Fitting a minibinder to the flagellar protein FlgN

A phenylalanine, flanked by isoleucines and an arginine, marks one end of a long helical site on the Clostridium flagellar protein FlgN, the target of this 68-residue minibinder.

Target sequence: MYLEQLNSIMLEEYSALDELFKSLCEQFNYITKKNVFALDAVREKIENCARSVAKCEVERRKLVNGKSMTALILESDNEVLKENFENIQNLIHKLNLQKDTNEVLIRQGLNYTTQMLNVLNPNRKPRTYNSYGRRK

Starting binder sequence: MKKDKRNSLLVILLAILMLLLKDWNDDDDDDDKKEKEERLEKVLESLASEEDGDDWEKIEEEAREVLE

All structures and effects on binding here are computed estimates, untested by experiment.

The binder's first helix lays a row of leucines along the target and places Trp24 against that phenylalanine, Phe85. Its second helix covers the target's Ala54 and Val58. Each round mutates the incumbent, the best binder so far, and mutations carry forward only when they improve on it.

Given Arg6Phe and Leu17Met in round 1, the model would expect essentially unaltered binding. Phe6 reaches the target's Leu39, Arg43 and Ile106, where arginine had no stable partner. Met17 keeps leucine's contacts with target Asn96 and Lys99 and adds Ile92 and Leu95. A salt bridge from binder Glu41 to target Arg61 disappears, perhaps offsetting the extra packing.

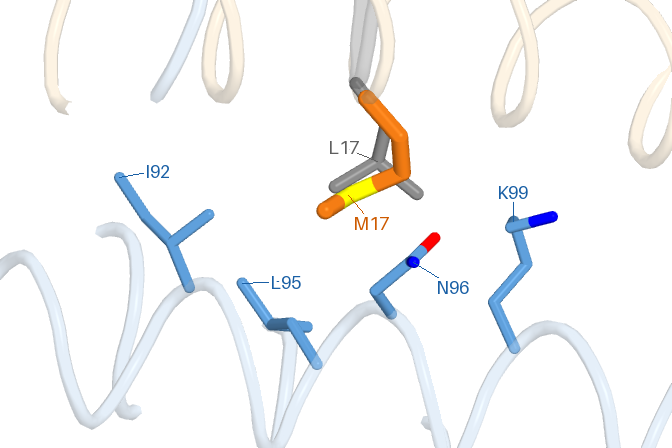
Leu17Met, with the old side chain gray, the new one orange, and target Ile92, Leu95, Asn96 and Lys99 blue. Only one of the repeated predictions is pictured each time, with dashes for its possible hydrogen bonds; the text goes by what most predictions agree on, which may be fewer bonds.

In round 2, it would seem that Asn7Leu and Arg39Lys leave predicted affinity higher. Asn7 had no lasting contact, whereas Leu7 lies against the target's Ile106, Arg107 and Leu110, a largely nonpolar patch suited to leucine. Position 39 stays off the interface, so Leu7 is the likelier contributor, though neither is tested alone. Both carry forward.

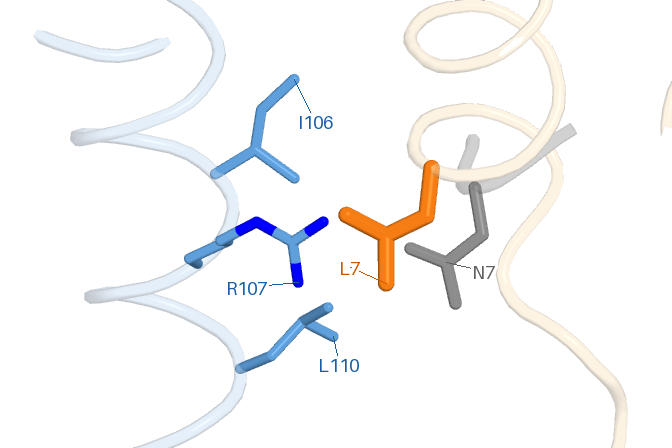
Asn7Leu beside target Ile106, Arg107 and Leu110.

All told, round 3's Leu13Phe and Leu44Tyr variant is predicted to bind far more weakly. Position 13 leaves the target's Leu20 and Lys99 for Ala50 and Arg51. Tyr44 hydrogen bonds to target Arg61 but gives up Ala54 and Glu57. The whole binder moves, suggesting that one or both rings fit poorly.

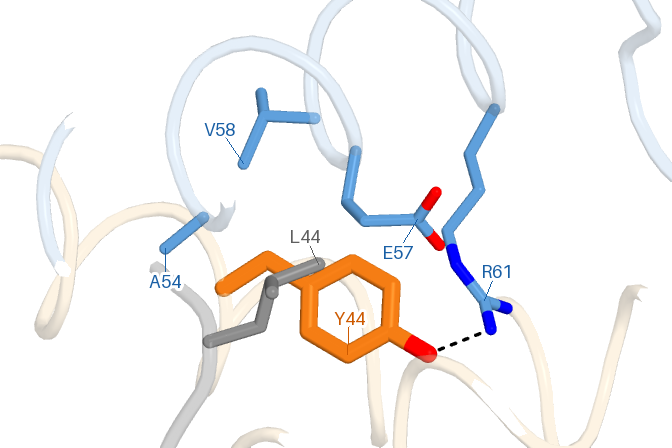
Leu44Tyr beside target Ala54, Glu57, Val58 and Arg61.

Round 4 brings Leu7Gly and Glu50Ser, and modeled binding is about the same. Glycine abandons the target's Ile106 patch, while Ser50 makes a hydrogen bond to target Arg51 that glutamate did not. The loss and gain may cancel, and the incumbent stays.

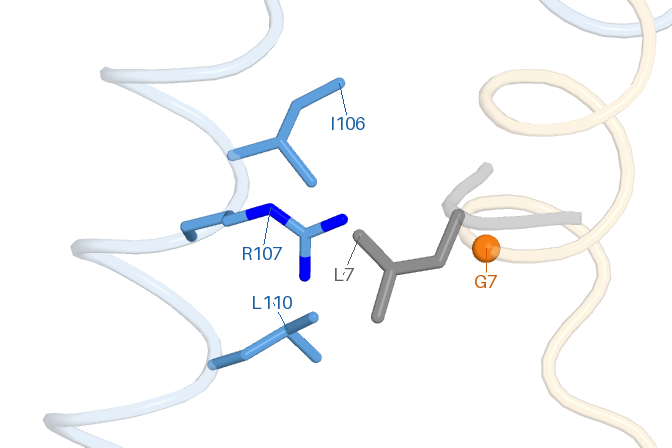
Leu7Gly beside target Ile106, Arg107 and Leu110.

According to the prediction, round 5's Leu17Phe and Leu21Met variant binds much like the incumbent. Phe17 keeps the target's Lys99 and adds Leu95, while position 21 trades target Ile92 for His93. Both positions appear to tolerate another hydrophobic side chain.

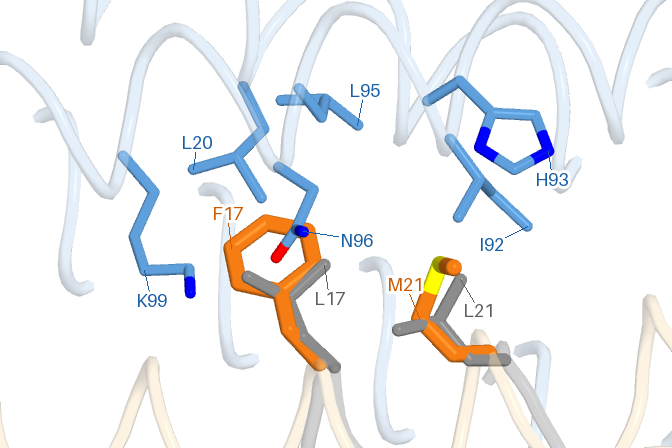
Leu17Phe and Leu21Met near target Ile92, His93, Leu95 and Lys99.

Carrying Asp4Asn and Trp24Phe in round 6, the binder forms a weaker predicted interaction than the incumbent. Position 4 loosens its hold on target Leu110. Phe24 retains the target's Arg60, Phe85, Ile88 and Ile92, but loses tryptophan's reach to Met10, Glu13 and Met69 and its hydrogen bond to Glu57. This pairing cannot show which mutation is responsible.

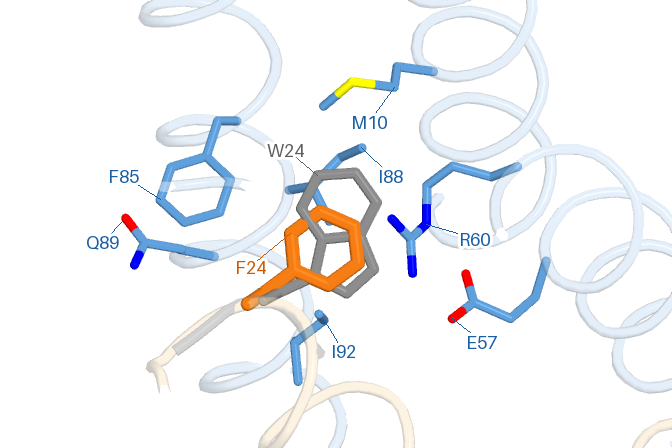
Trp24Phe among target Met10, Glu57, Arg60, Phe85 and Ile92.

Given Leu13Ile and Leu44Phe in round 7, the model would expect greatly diminished binding. Ile13 keeps target Leu20 but loses Lys99, and Phe44 keeps target Ala54 and Glu57 but loses Val58. Both remain hydrophobic, so shape probably matters at one or both positions.

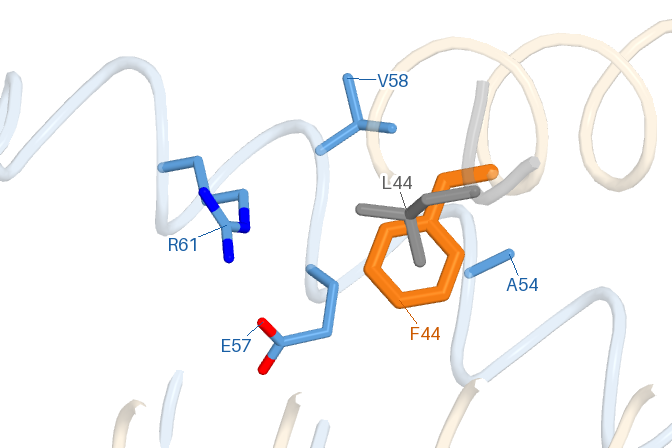
Leu44Phe beside target Ala54, Glu57, Val58 and Arg61.

In round 8, Trp24Phe and Glu50His would seem to leave computed affinity higher. Phe24 sheds the same contacts as before. His50, replacing an unengaged glutamate, rests against target Arg51 and forms side-chain and backbone hydrogen bonds with it, while binder Asp52 gains a salt bridge to the same arginine. Since Phe24 also appeared in round 6, the accompanying mutations probably explain the difference. Phe24 and His50 both join the incumbent.

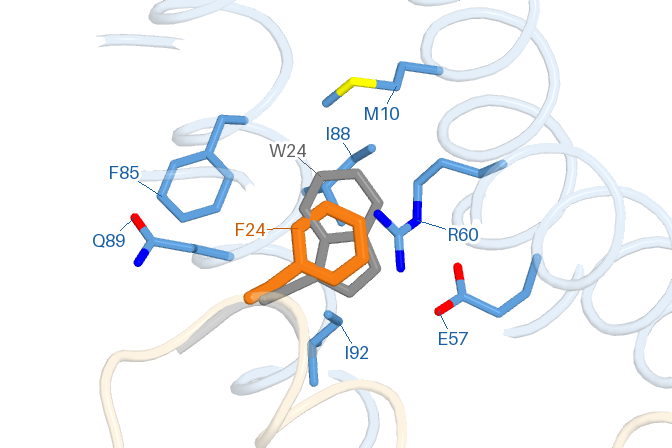
Trp24Phe among target Arg60, Phe85, Ile88, Gln89 and Ile92.

All told, round 9's Leu17Met and Asp52Thr variant is expected to bind far more weakly. Met17 adds target Ile92 and Asn96 to leucine's contacts, but neutral Thr52 only grazes target Arg51. Methionine was tolerated in round 1, which points to the lost salt bridge.

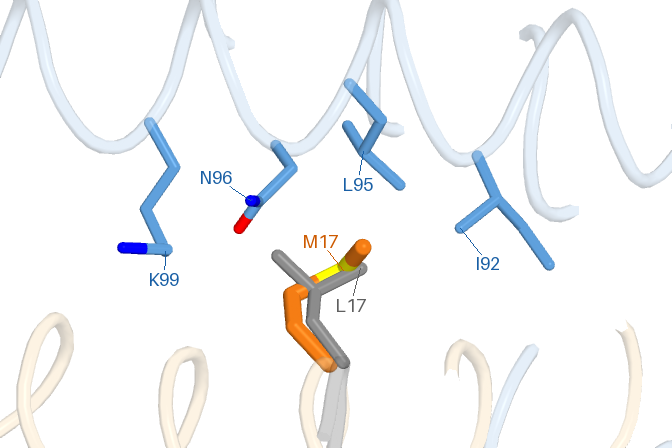
Leu17Met beside target Ile92, Leu95, Asn96 and Lys99.

Round 10 brings Glu51Lys and Gly53Ser, and modeled binding is far worse. Neither position has much target contact before or after, yet binder His50 loses a hydrogen bond to target Arg51. A positive charge near that arginine, or the loss of glycine's flexibility, may disturb the loop.

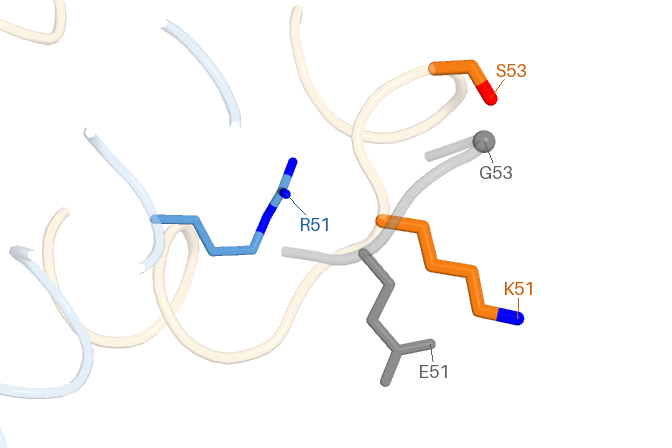
Glu51Lys and Gly53Ser near target Arg51.

According to the prediction, round 11's Leu20Gln and Leu44Ala variant binds far worse than the incumbent. Gln20 stays against target Glu57 and Ile92 and adds a hydrogen bond to Glu13, while Ala44 scarcely reaches the surface leucine covered. Burying a polar amide and removing nonpolar packing could each be costly.

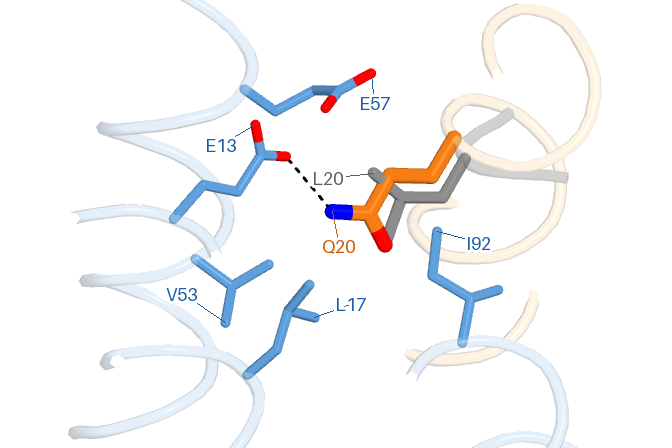
Leu20Gln among target Glu13, Leu17, Val53, Glu57 and Ile92.

Carrying Leu20Gln and Gly53Ser in round 12, the binder forms a much weaker modeled interaction. It shifts on the target, position 20 loses target Glu57 and Ile92, and position 53 still has no partner. Each mutation has already accompanied a large decline, so either may contribute.

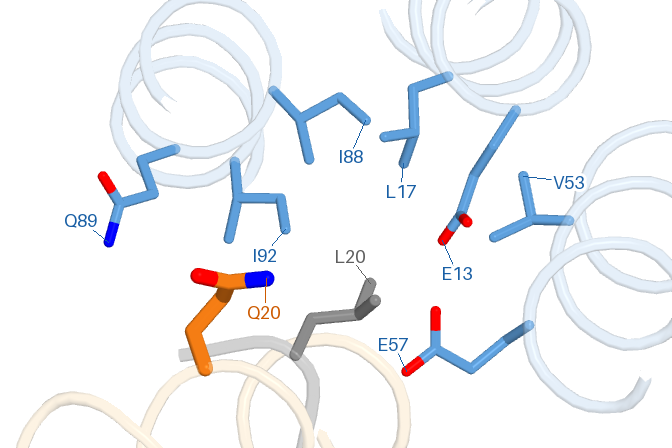
Leu20Gln with target Glu13, Glu57, Ile88 and Ile92.

Given Leu19Pro and Asn25Gly in round 13, the model would expect sharply diminished binding. Pro19 only brushes target Arg61, where leucine rested, and position 25 remains marginal near target Gln89. Proline lacks the backbone hydrogen that a helix needs, so it may destabilize the binder's first helix.

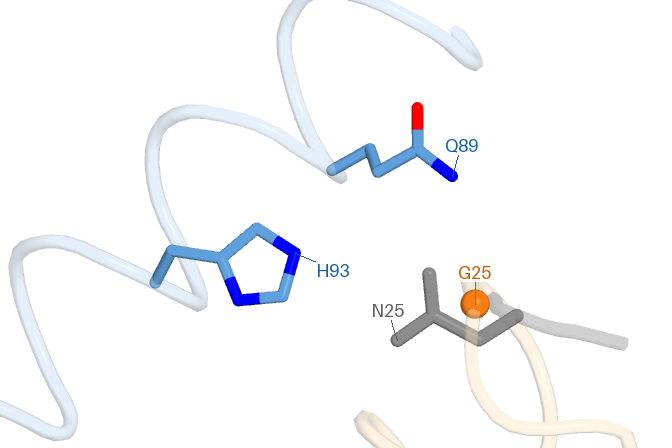
Asn25Gly near target Gln89 and His93.

In round 14, it would seem that Leu20Gln and Asn25Leu leave predicted affinity far lower. Leu25 settles against target Ile92 and His93, where asparagine was peripheral, but the binder is displaced, and Gln20 exchanges leucine's packing for a backbone hydrogen bond with target Arg61. Three large declines with different partners now implicate Gln20.

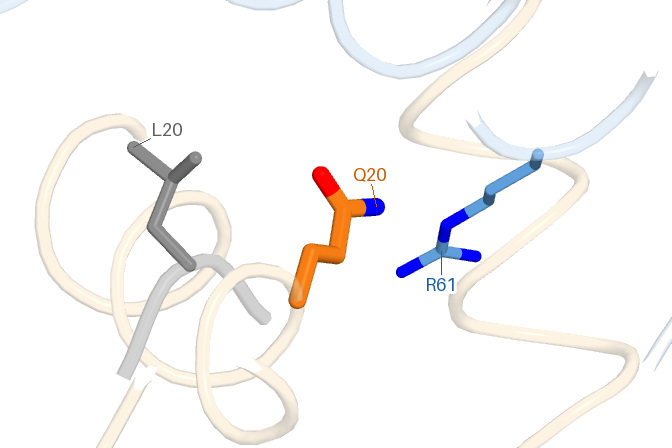
Leu20Gln near target Arg61, with the old binder laid onto the new pose.

All told, round 15's Arg6Lys and Phe24Tyr variant is predicted to bind more weakly. Lys6 touches target Ile106 as arginine did. Tyr24 preserves phenylalanine's contacts and adds hydrogen bonds to target Glu13 and Arg60. The contacts do not explain the decline, although stripping water from a hydroxyl can cost more than its new bonds repay.

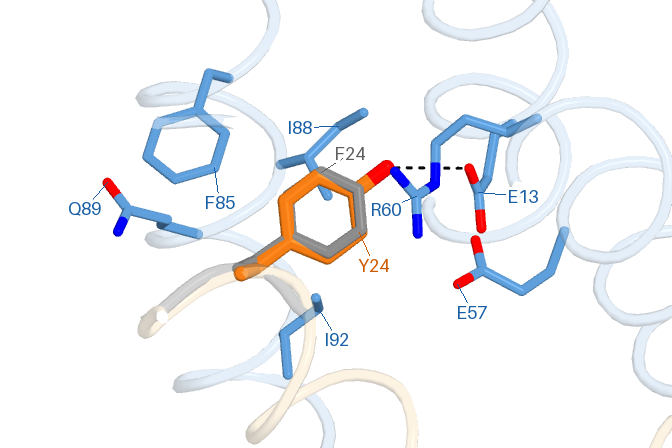
Phe24Tyr among target Glu13, Arg60, Phe85, Ile88 and Ile92.

Round 16 brings Leu7Glu and Phe24Glu, and modeled binding is far worse. Glu7 leaves the target's Ile106 patch, Glu24 leaves its Phe85 pocket, and the binder repositions. Charged carboxylates are probably poor matches for these largely nonpolar surfaces.

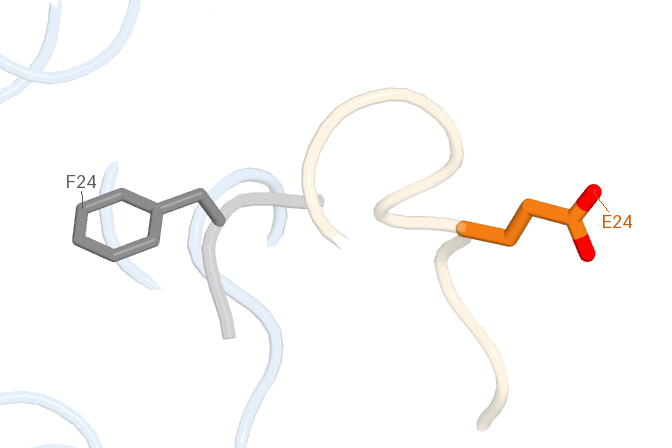
Phe24Glu, with the old binder laid onto the new pose and no target residue close enough to draw.

According to the prediction, round 17's Leu9Pro and Asp26Gly variant binds worse than the incumbent. Pro9 keeps target Ile46 and Glu47 and adds Arg43, while position 26 loses a faint contact with target Thr70. Binder Asp4 also releases target Leu110, so proline may distort the start of the helix.

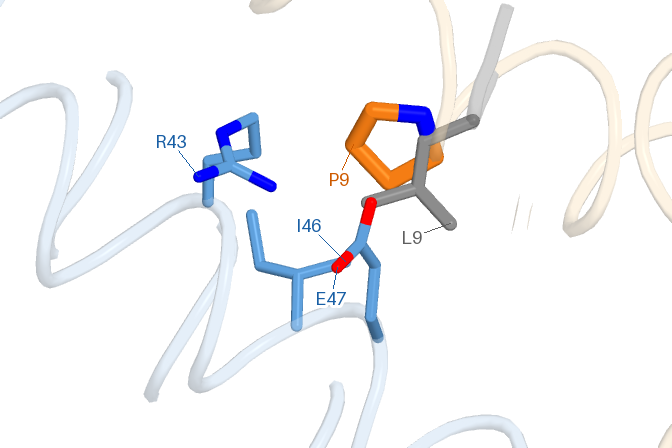
Leu9Pro beside target Arg43, Ile46 and Glu47.

The best design overall comes from round 8. It carries Asn7Leu, Trp24Phe, Arg39Lys and Glu50His, and is predicted to bind far better than the starting binder, with a confidently modeled interface.

Final binder sequence: MKKDKRLSLLVILLAILMLLLKDFNDDDDDDDKKEKEEKLEKVLESLASHEDGDDWEKIEEEAREVLE

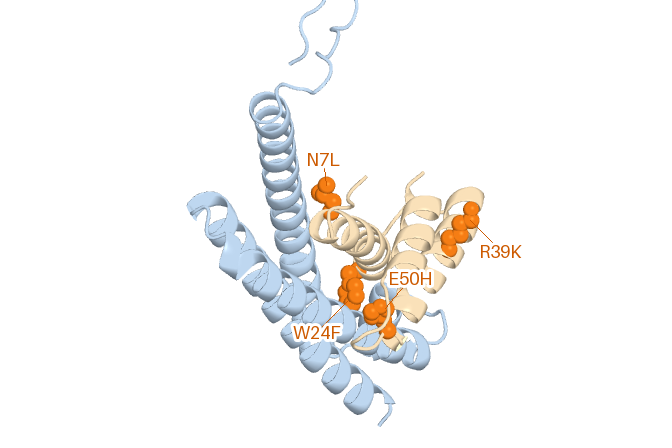
The final complex, with the target pale blue, the binder pale orange, and side chains that differ from the start as orange spheres.

Against FlgN, the predictions favor a long, leucine-rich helix, with binder Leu7 on the target's Ile106 patch, Leu13 against target Leu20, and binder Leu20 against target Glu57 and Ile92. They favor phenylalanine or tryptophan at binder position 24 for the Phe85 pocket, and leucine at 44 over target Ala54 and Val58. Binder positions 17 and 21 appear to accept other hydrophobic residues. Polar partners belong at the target's arginines: His50 and Asp52 for Arg51, and Asp23, Glu37 and Glu41 for Arg61.

Because the mutations came in pairs, individual blame is an inference. Still, the predictions favor binders that avoid proline in the first helix, aromatic rings at 13 or 44, isoleucine at 13, alanine at 44, glutamine at 20, glutamate at 7 or 24, tyrosine at 24, and changes to the Glu51, Asp52 and Gly53 stretch of the loop.